# Nanobody mutants against the FAD assembly factor SdhE

The target was the FAD assembly factor SdhE from Gammaproteobacteria.

Target sequence: MEKSLLVKQLNFKARRGMKETSRIVRNLLDQIEDMSDEDLLELKKFIDLDDQKMFDYIFKHREIFFKDFSKLKKYFII

Starting nanobody, numbered sequentially along the chain: QVQLVESGGGLVQPGGRLRLSCAASGFGVQYQRRQWYRQSPGTERELVAAIGGRGRRIDYGDSVKGRFTISRDNAKTTVYLEMNSLKPEDTATYYCSAKGVLVTYWGRGTQVTVSS

Predicted structure:
């Protein structure tokens, strides 16, 4: 998939059903132009999570998040 | 527990140059997007420059474009602002920031004064 198309698709997914997950996704998407192709693939996997799983990763199980999404931890401060 | 520490400010004559540093520490901050803002007494903070985590995306405020250069050294977790052709209107406290999910982190600031 072309990088510019992937970026557009990910920006459409920034609107979420929860305030918390919307803020998480927006924070990561503000950094998207600095991500490698490998980082972008992992970002897509993260953004494809449903809101409750994403919320749980960031706010309840952050140590597991850093293990499962290790390429994203360098872009992520709370 | 992100911490940002600015340094390199000082007094300089018009037309002079200064280089500011923003050293960062804390988990997750190495590749985080960083910004420089400035503020004079009685004014709102204004964006001066911003740099993405790998230095690919760079933005400048209109008033400093062409005179200021932002860069980063990720091995030192440090962002720099090289200021050239300084003018009296550049006088301000310069702040480094990093935007987290819940809060924006700010340094204490470093003073830049451009005066004859």
């Amino acid at each position: 998939m072309e990088k510019s198309l992937l970026v557009k698709q990910l920006n459409f997914k920034a609107r979420r059903g929860m305030k918390e997950t919307s803020r998480i996704v927006r924070n990561l998407l503000d950094q998207i132009e600095d991500m490698s192709d490998e980082d972008l693939l992992e970002l897509k996997k993260f953004i494809d999570l449903d809101d409750q799983k994403m919320f749980d990763y960031i706010f309840k199980h952050r140590e597991i998040f850093f293990k499962d999404f290790s390429k994203l931890k360098k872009y992520f401060i709370i | 527990q992100v911490q940002l520490v600015e340094s390199g400010g000082g007094l300089v004559q018009p037309g002079g140059r200064l280089r500011l540093s923003c050293a960062a520490s804390g988990f997750g901050v190495q590749y985080q997007r960083r910004q420089w803002y400035r503020q004079s007494p009685g004014t709102e903070r204004e964006l001066v420059a911003a740099i993405g985590g790998r230095g690919r995306r760079i933005d400048y405020g209109d008033s400093v474009k062409g005179r200021f250069t932002i860069s980063r050294d990720n091995a030192k977790t440090t962002v720099y602002l090289e200021m050239n052709s300084l003018k009296p209107e550049d006088t301000a406290t310069y702040y480094c920031s990093a935007k987290g999910v819940l809060v924006t982190y700010w340094g204490r600031g470093t003073q830049v004064t451009v005066s004859s």

All structures and effects described here were predicted by computation, and none was measured.

## 1. G53W

The first swap replaced G53 in the binder's CDR2 with tryptophan. The starting design could not be placed reliably on the target, so the glycine had no assignable contacts.

The swap was predicted to stabilize the complex. W53 hydrogen-bonded to the backbone of target D34, and its large ring may have given the loop an anchor that glycine could not supply. This mutant became the parent, the best design so far and the base for further swaps.

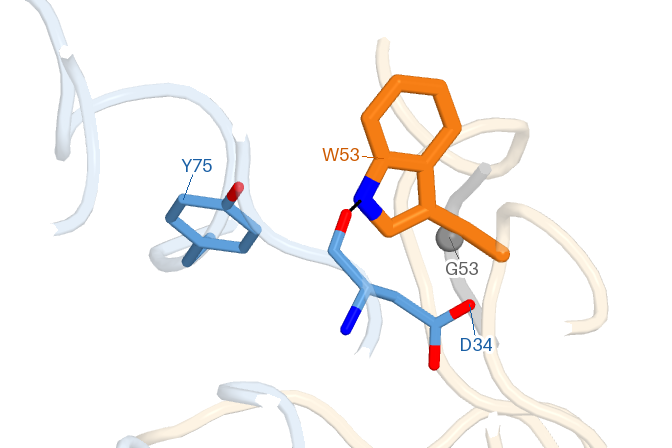
G53W near target D34 and Y75, with the old residue in gray, the new one in orange and target residues in blue. Throughout, dashed lines are the polar contacts of just the one model drawn; a bond that most other predictions lack is treated as absent in the text.

## 2. L102F

Binder L102, in CDR3, rested against target I24, I58 and F76 and was changed to phenylalanine.

Predicted affinity was lower, and the binding position became uncertain. Both side chains are hydrophobic, so the likely problem was shape: a rigid ring may not have fitted where branched leucine did. L102 stayed.

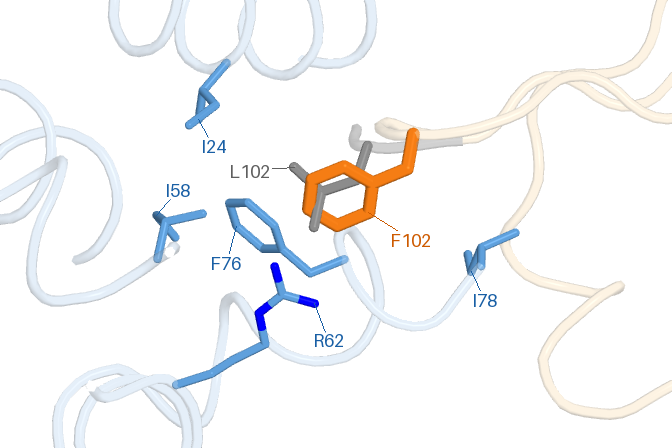
L102F with target I24, I58, R62, F76 and I78.

## 3. R33N

Asparagine replaced the binder's CDR1 residue R33, which only grazed target D30 and Q31.

The mutant was a much poorer predicted binder, with no dependable placement, and was dropped. Such light contacts did not explain the loss. Arginine may have offered a useful positive charge near D30 or supported the binder's own loops.

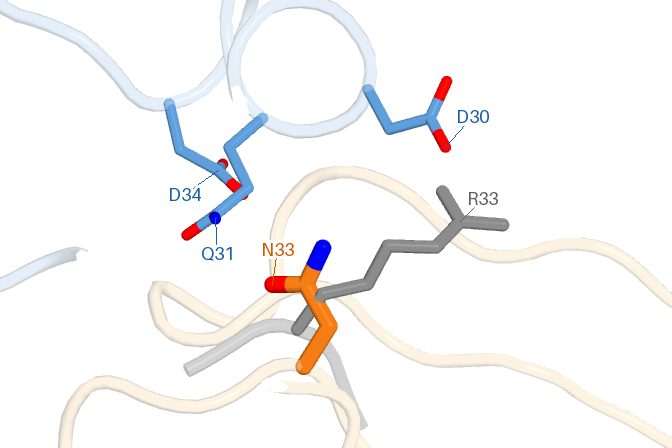
R33N with target D30, Q31 and D34.

## 4. R56T

In CDR2, binder R56 hydrogen-bonded through its backbone to target D34 and lay near the like charge of target K3. It was swapped for threonine.

The modelled interaction got weaker and the arrangement was no longer well defined. Removing the charge near K3 was therefore not enough to help, and short, β-branched threonine may have suited the loop poorly. The parent kept R56.

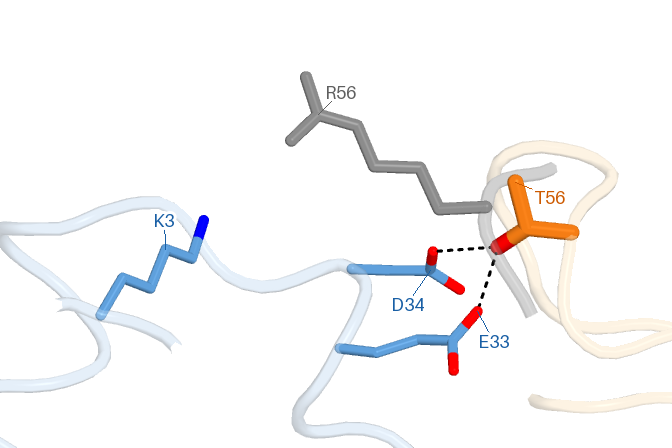
R56T with target K3, E33 and D34.

## 5. K99N

Binder K99 in CDR3, which formed a salt bridge with target D30, became asparagine.

Predicted affinity was about the same. N99 lay against target N27 and hydrogen-bonded to it. Binder Q32 picked up target Y75 and binder R33 pressed against D30, while binder V101 lost contacts with target I24, N27 and L28. Gains and losses apparently balanced, and the parent was retained.

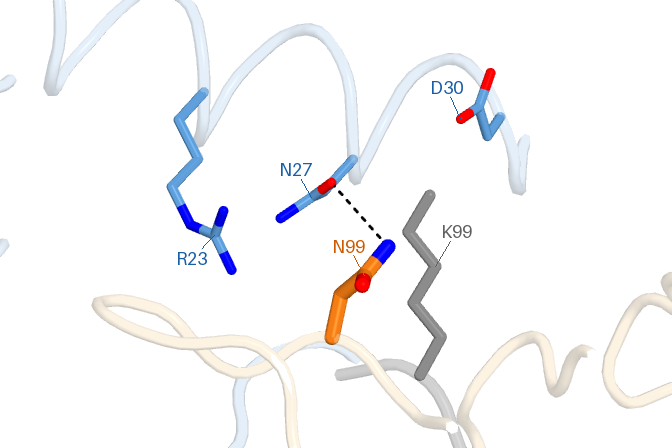
K99N with target R23, N27 and D30.

## 6. G28D and V101L

This mutant carried two swaps. Binder G28, in CDR1, had only brushed target I77. Binder V101, in CDR3, had nestled among target I24, N27, L28, Y75 and F76, with backbone hydrogen bonds to N27 and Y75.

Together they were predicted to destabilize the complex severely, and no reliable docking emerged. A charge near hydrophobic I77, the loss of glycine's flexibility or crowding by leucine could each have contributed. Neither swap was kept.

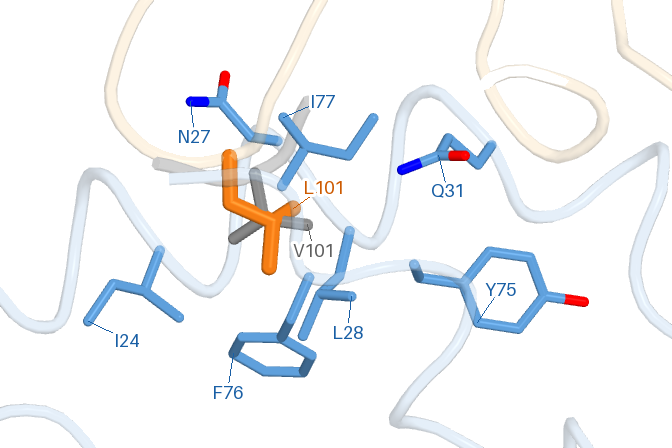
V101L with target I24, N27, L28, Q31, Y75, F76 and I77.

## 7. G55Y

Tyrosine replaced binder G55, a CDR2 residue whose backbone hydrogen-bonded to target D34.

The modelled interaction was essentially unchanged. Y55 kept that bond and leaned on D34. Binder W53 shifted against target K74 and Y75, while binder R56 lost its backbone bond to D34. The loop seemed to accommodate the ring by rearranging, with no net gain, so G55 remained.

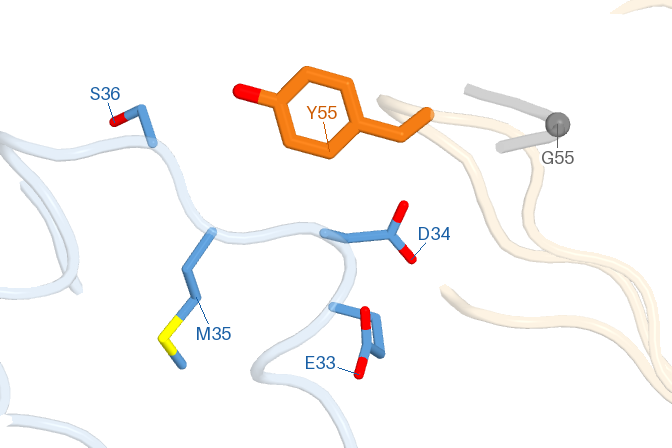
G55Y with target E33, D34, M35 and S36, the old binder laid onto the new pose.

## 8. K99R

Binder K99, the salt-bridge partner of target D30, was changed to arginine.

The mutant was neither a better nor a poorer predicted binder. R99 preserved the bridge and added close contact with D30, and binder R33 settled against target Q31. Either basic side chain appeared to serve here, and lysine was retained.

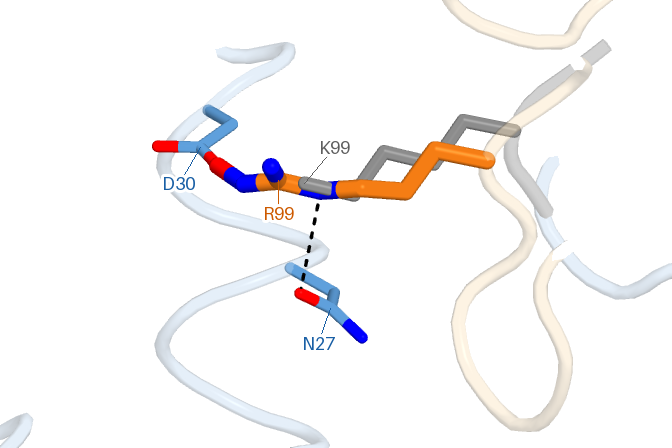
K99R with target N27 and D30.

## 9. R56K

Lysine took the place of binder R56, which sat near target K3 and made a backbone hydrogen bond to target D34.

The swap was predicted to leave binding much as it was. K56 kept the bond, lay along target E33 and D34, and was no longer close to K3. Unlike threonine, it preserved length and charge, which probably explained why it was tolerated. The parent did not change.

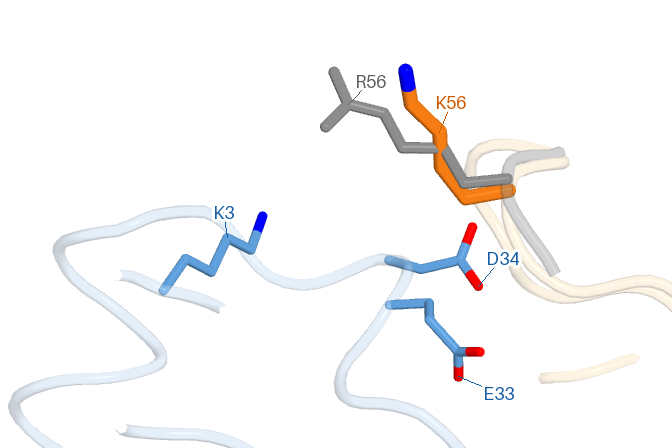
R56K with target K3, E33 and D34.

## 10. R54Y

Binder R54 in CDR2 lay against target D34 and hydrogen-bonded to it through the backbone. It was replaced with tyrosine.

The swap was predicted to weaken binding and was discarded. Y54 nevertheless kept those contacts, reached target M35 and hydrogen-bonded to target D39 and K74. Binder W53 traded its bond to the D34 backbone for one made by its own backbone. The added contacts did not account for the result, but losing a positive charge beside an acidic patch might have.

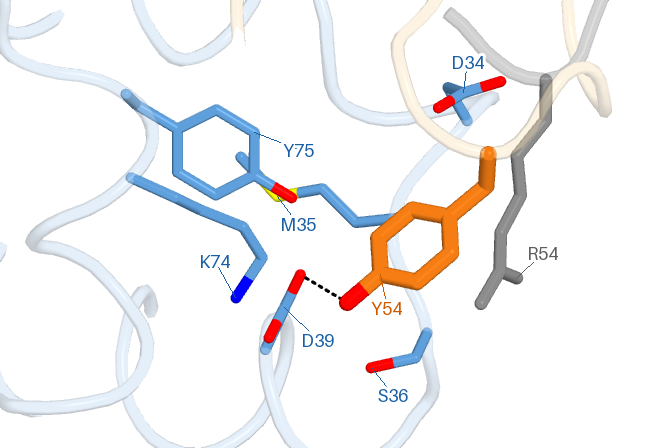
R54Y with target D34, M35, S36, D39, K74 and Y75.

## 11. F27N and R56F

Binder F27 in CDR1, in marginal contact with target I77, became asparagine. Binder R56, near target K3 and backbone-bonded to target D34, became phenylalanine.

Predicted affinity was higher. Binder N27 settled against I77, F56 covered target E33 and D34 while keeping the backbone bond, and binder L102 reached target F59. The ring offered a broad surface without repelling K3, and the smaller residue at 27 may have fitted more closely, but their shares could not be separated. The double mutant became the parent.

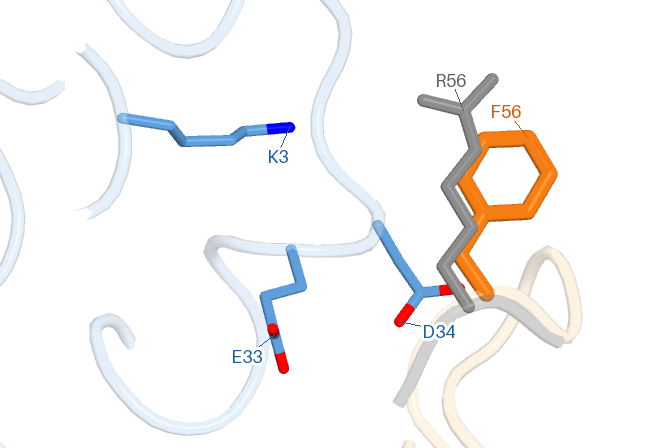
R56F with target K3, E33 and D34.

## 12. F56E

Glutamate replaced binder F56, which lay across target E33 and D34 with a backbone hydrogen bond to the latter.

The modelled interaction got far weaker, and the binder had no well-defined position. A carboxylate facing two acidic residues was probably repelled. F56 stayed.

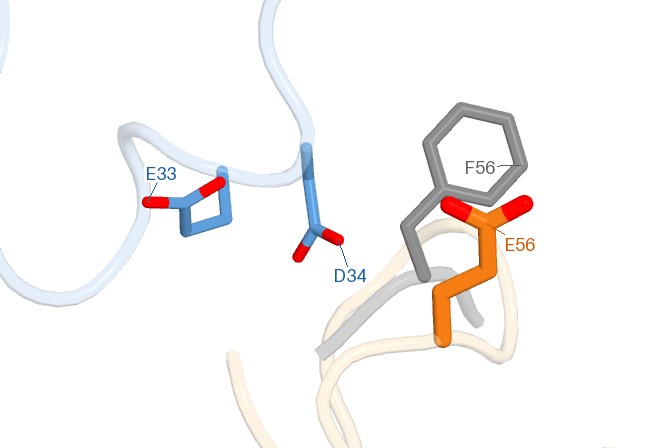
F56E with target E33 and D34.

## 13. N27Y and G52N

Binder N27, resting on target I77, was swapped for tyrosine. Binder G52 in CDR2, which just reached target D34, was swapped for asparagine.

This was a much poorer predicted binder, without a trustworthy placement, and it was set aside. Earlier parents had tolerated a ring at 27, which cast some suspicion on a side chain at 52 distorting CDR2. Neither swap was tested alone, however.

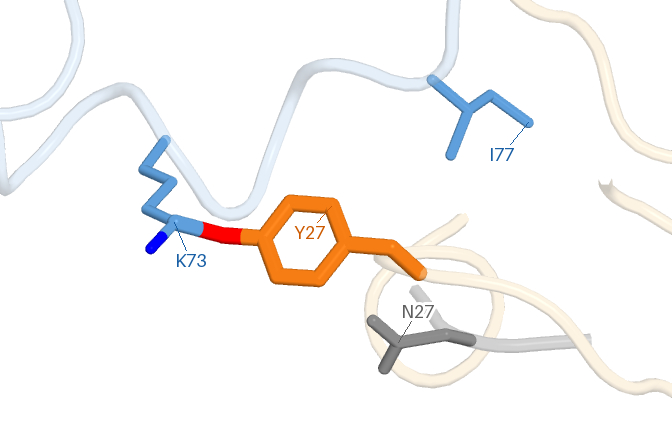
N27Y with target K73 and I77.

## 14. V101L

Leucine was introduced on its own at binder V101. In this parent, the valine contacted target I24, L28, Y75 and F76 and made a backbone hydrogen bond to target N27.

The swap was predicted to destabilize the complex. L101 kept N27, L28 and F76 but left I24 and Y75, touching target I78 and pairing backbones with target I77. Binder L102 lost target I58, and binder V2 and Q32 lost I78. The longer side chain seemed to push CDR3 out of its seat, so valine was kept. Leucine may also have caused part of the loss in mutant 6, although that had a different parent.

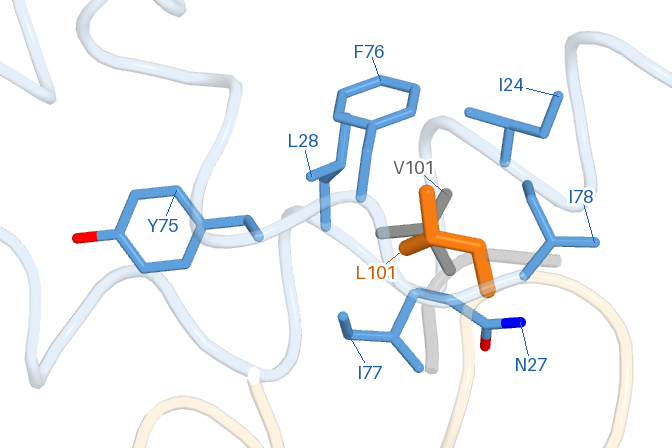
V101L with target I24, N27, L28, Y75, F76, I77 and I78.

## 15. Y31T

Binder Y31, in CDR1, lay against target K74 and was changed to threonine.

Predicted affinity was lower, although T31 still touched K74 and gained a hydrogen bond to its backbone. That bond probably did not make up for a broad ring beside lysine's long hydrocarbon stem. Y31 remained.

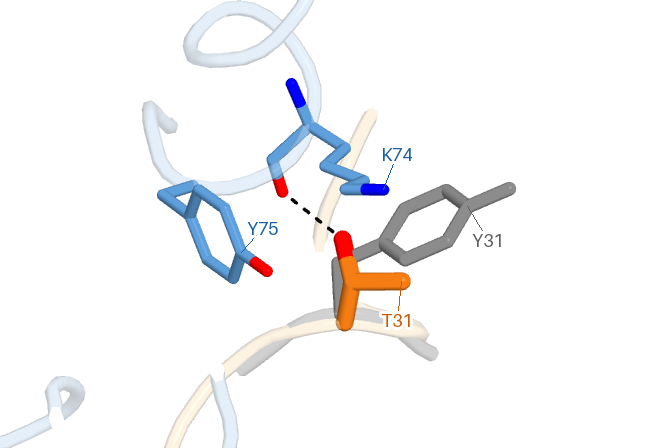
Y31T with target K74 and Y75.

## 16. Q32Y

Tyrosine replaced binder Q32, a CDR1 residue that hydrogen-bonded to the backbone of target K74 and touched target I78.

This swap was predicted to strengthen binding. Y32 hydrogen-bonded to the backbone of target I77. Binder L102 and V103 took over contact with I78 from binder V2 and Y105, and L102 left target F59. The longer, stiffer side chain may have held the target's C-terminal tail against CDR3. This mutant became the parent.

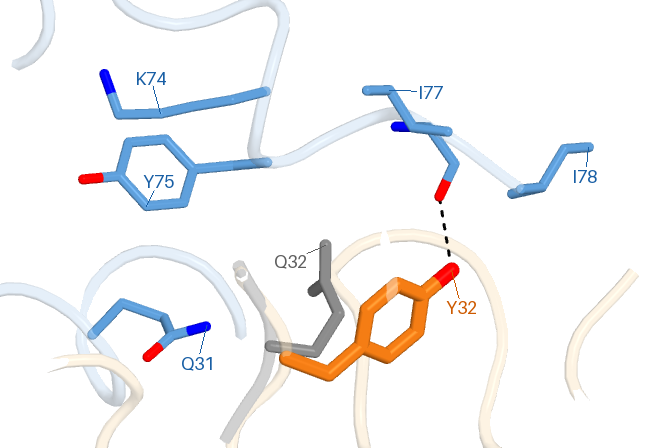
Q32Y with target Q31, K74, Y75, I77 and I78.

## 17. W53R

Binder W53 now lay against target D34, K74 and Y75, hydrogen-bonding to Y75 and the D34 backbone. It was swapped for arginine.

The mutant was a poorer predicted binder. R53 kept those hydrogen bonds and formed a salt bridge with target D39, but it no longer rested on D34 or K74 and brought its charge close to that lysine. Binder N27 and V103 also lost their hold on the target's tail. Repulsion and lost ring surface likely outweighed the bridge, and W53 stayed.

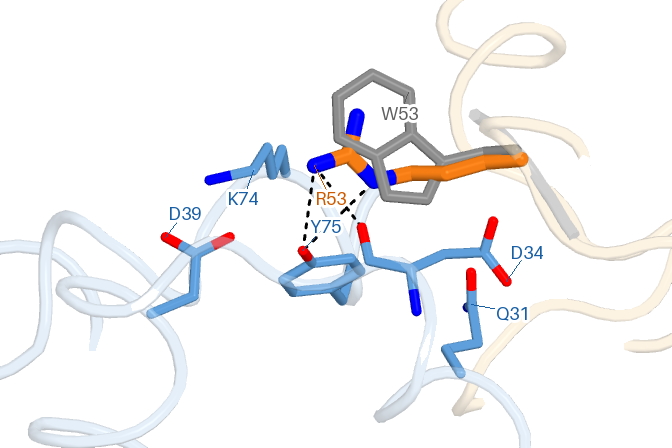
W53R with target Q31, D34, D39, K74 and Y75.

## 18. R54Y

Tyrosine was tried at binder R54 in the current parent, where the arginine lay against target D34 and hydrogen-bonded both through its own backbone and to that of D34.

The modelled interaction got much weaker, and the complex could not be placed with any certainty. As in mutant 10, arginine's charge near the acidic patch may have mattered. This parent also lacked the neighboring R56, which could explain the larger loss. R54 was retained.

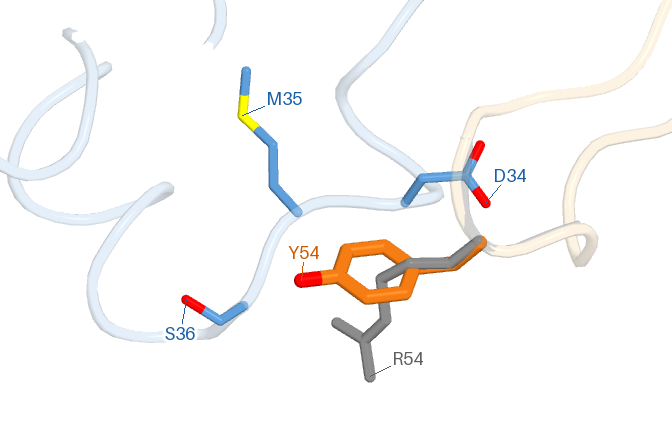
R54Y with target D34, M35 and S36, the mutant laid onto the parent's pose.

## The final design

The best design was mutant 16, carrying F27N, Q32Y, G53W and R56F. It was a far better predicted binder than the start, and its interface was modelled with confidence.

Final sequence: QVQLVESGGGLVQPGGRLRLSCAASGNGVQYYRRQWYRQSPGTERELVAAIGWRGFRIDYGDSVKGRFTISRDNAKTTVYLEMNSLKPEDTATYYCSAKGVLVTYWGRGTQVTVSS

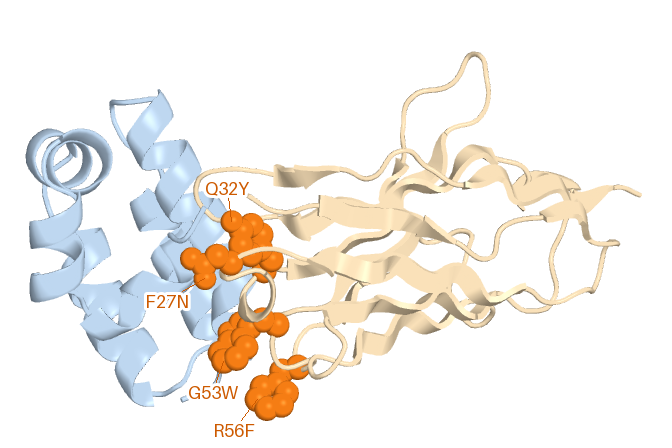
The whole final complex, with the target in pale blue, the binder in pale orange and the side chains that differ from the start as orange spheres.

## What the predictions favored against SdhE

At the hydrophobic patch formed by target I24, L28, I58, Y75 and F76, the predictions favored closely fitting aliphatic side chains in CDR3: valine at binder 101 and leucine at 102. Enlarging either lowered predicted affinity. Binder 99, opposite target D30, was more forgiving and accepted lysine, arginine or asparagine.

Around target E33 and D34, they favored a CDR2 loop that hydrogen-bonded through its backbone at 54 to 56, with tryptophan at 53 and arginine at 54. Binder R57 formed a salt bridge with E33 but was never varied. Position 56 suited a long basic side chain or phenylalanine, the latter introduced only together with F27N.

Along the target's C-terminal stretch, they favored tyrosines in CDR1, at binder 31 against K74 and at 32 reaching the I77 backbone. Binder R33 was worth keeping despite its sparse contacts.

The choices to avoid were an acidic or short branched residue at 56, tyrosine at 54, and arginine at 53 beside target K74. The glycines at 28 and 52 were changed only in double mutants, both much poorer predicted binders, so they warranted caution. New hydrogen bonds or salt bridges alone did not guarantee higher predicted affinity.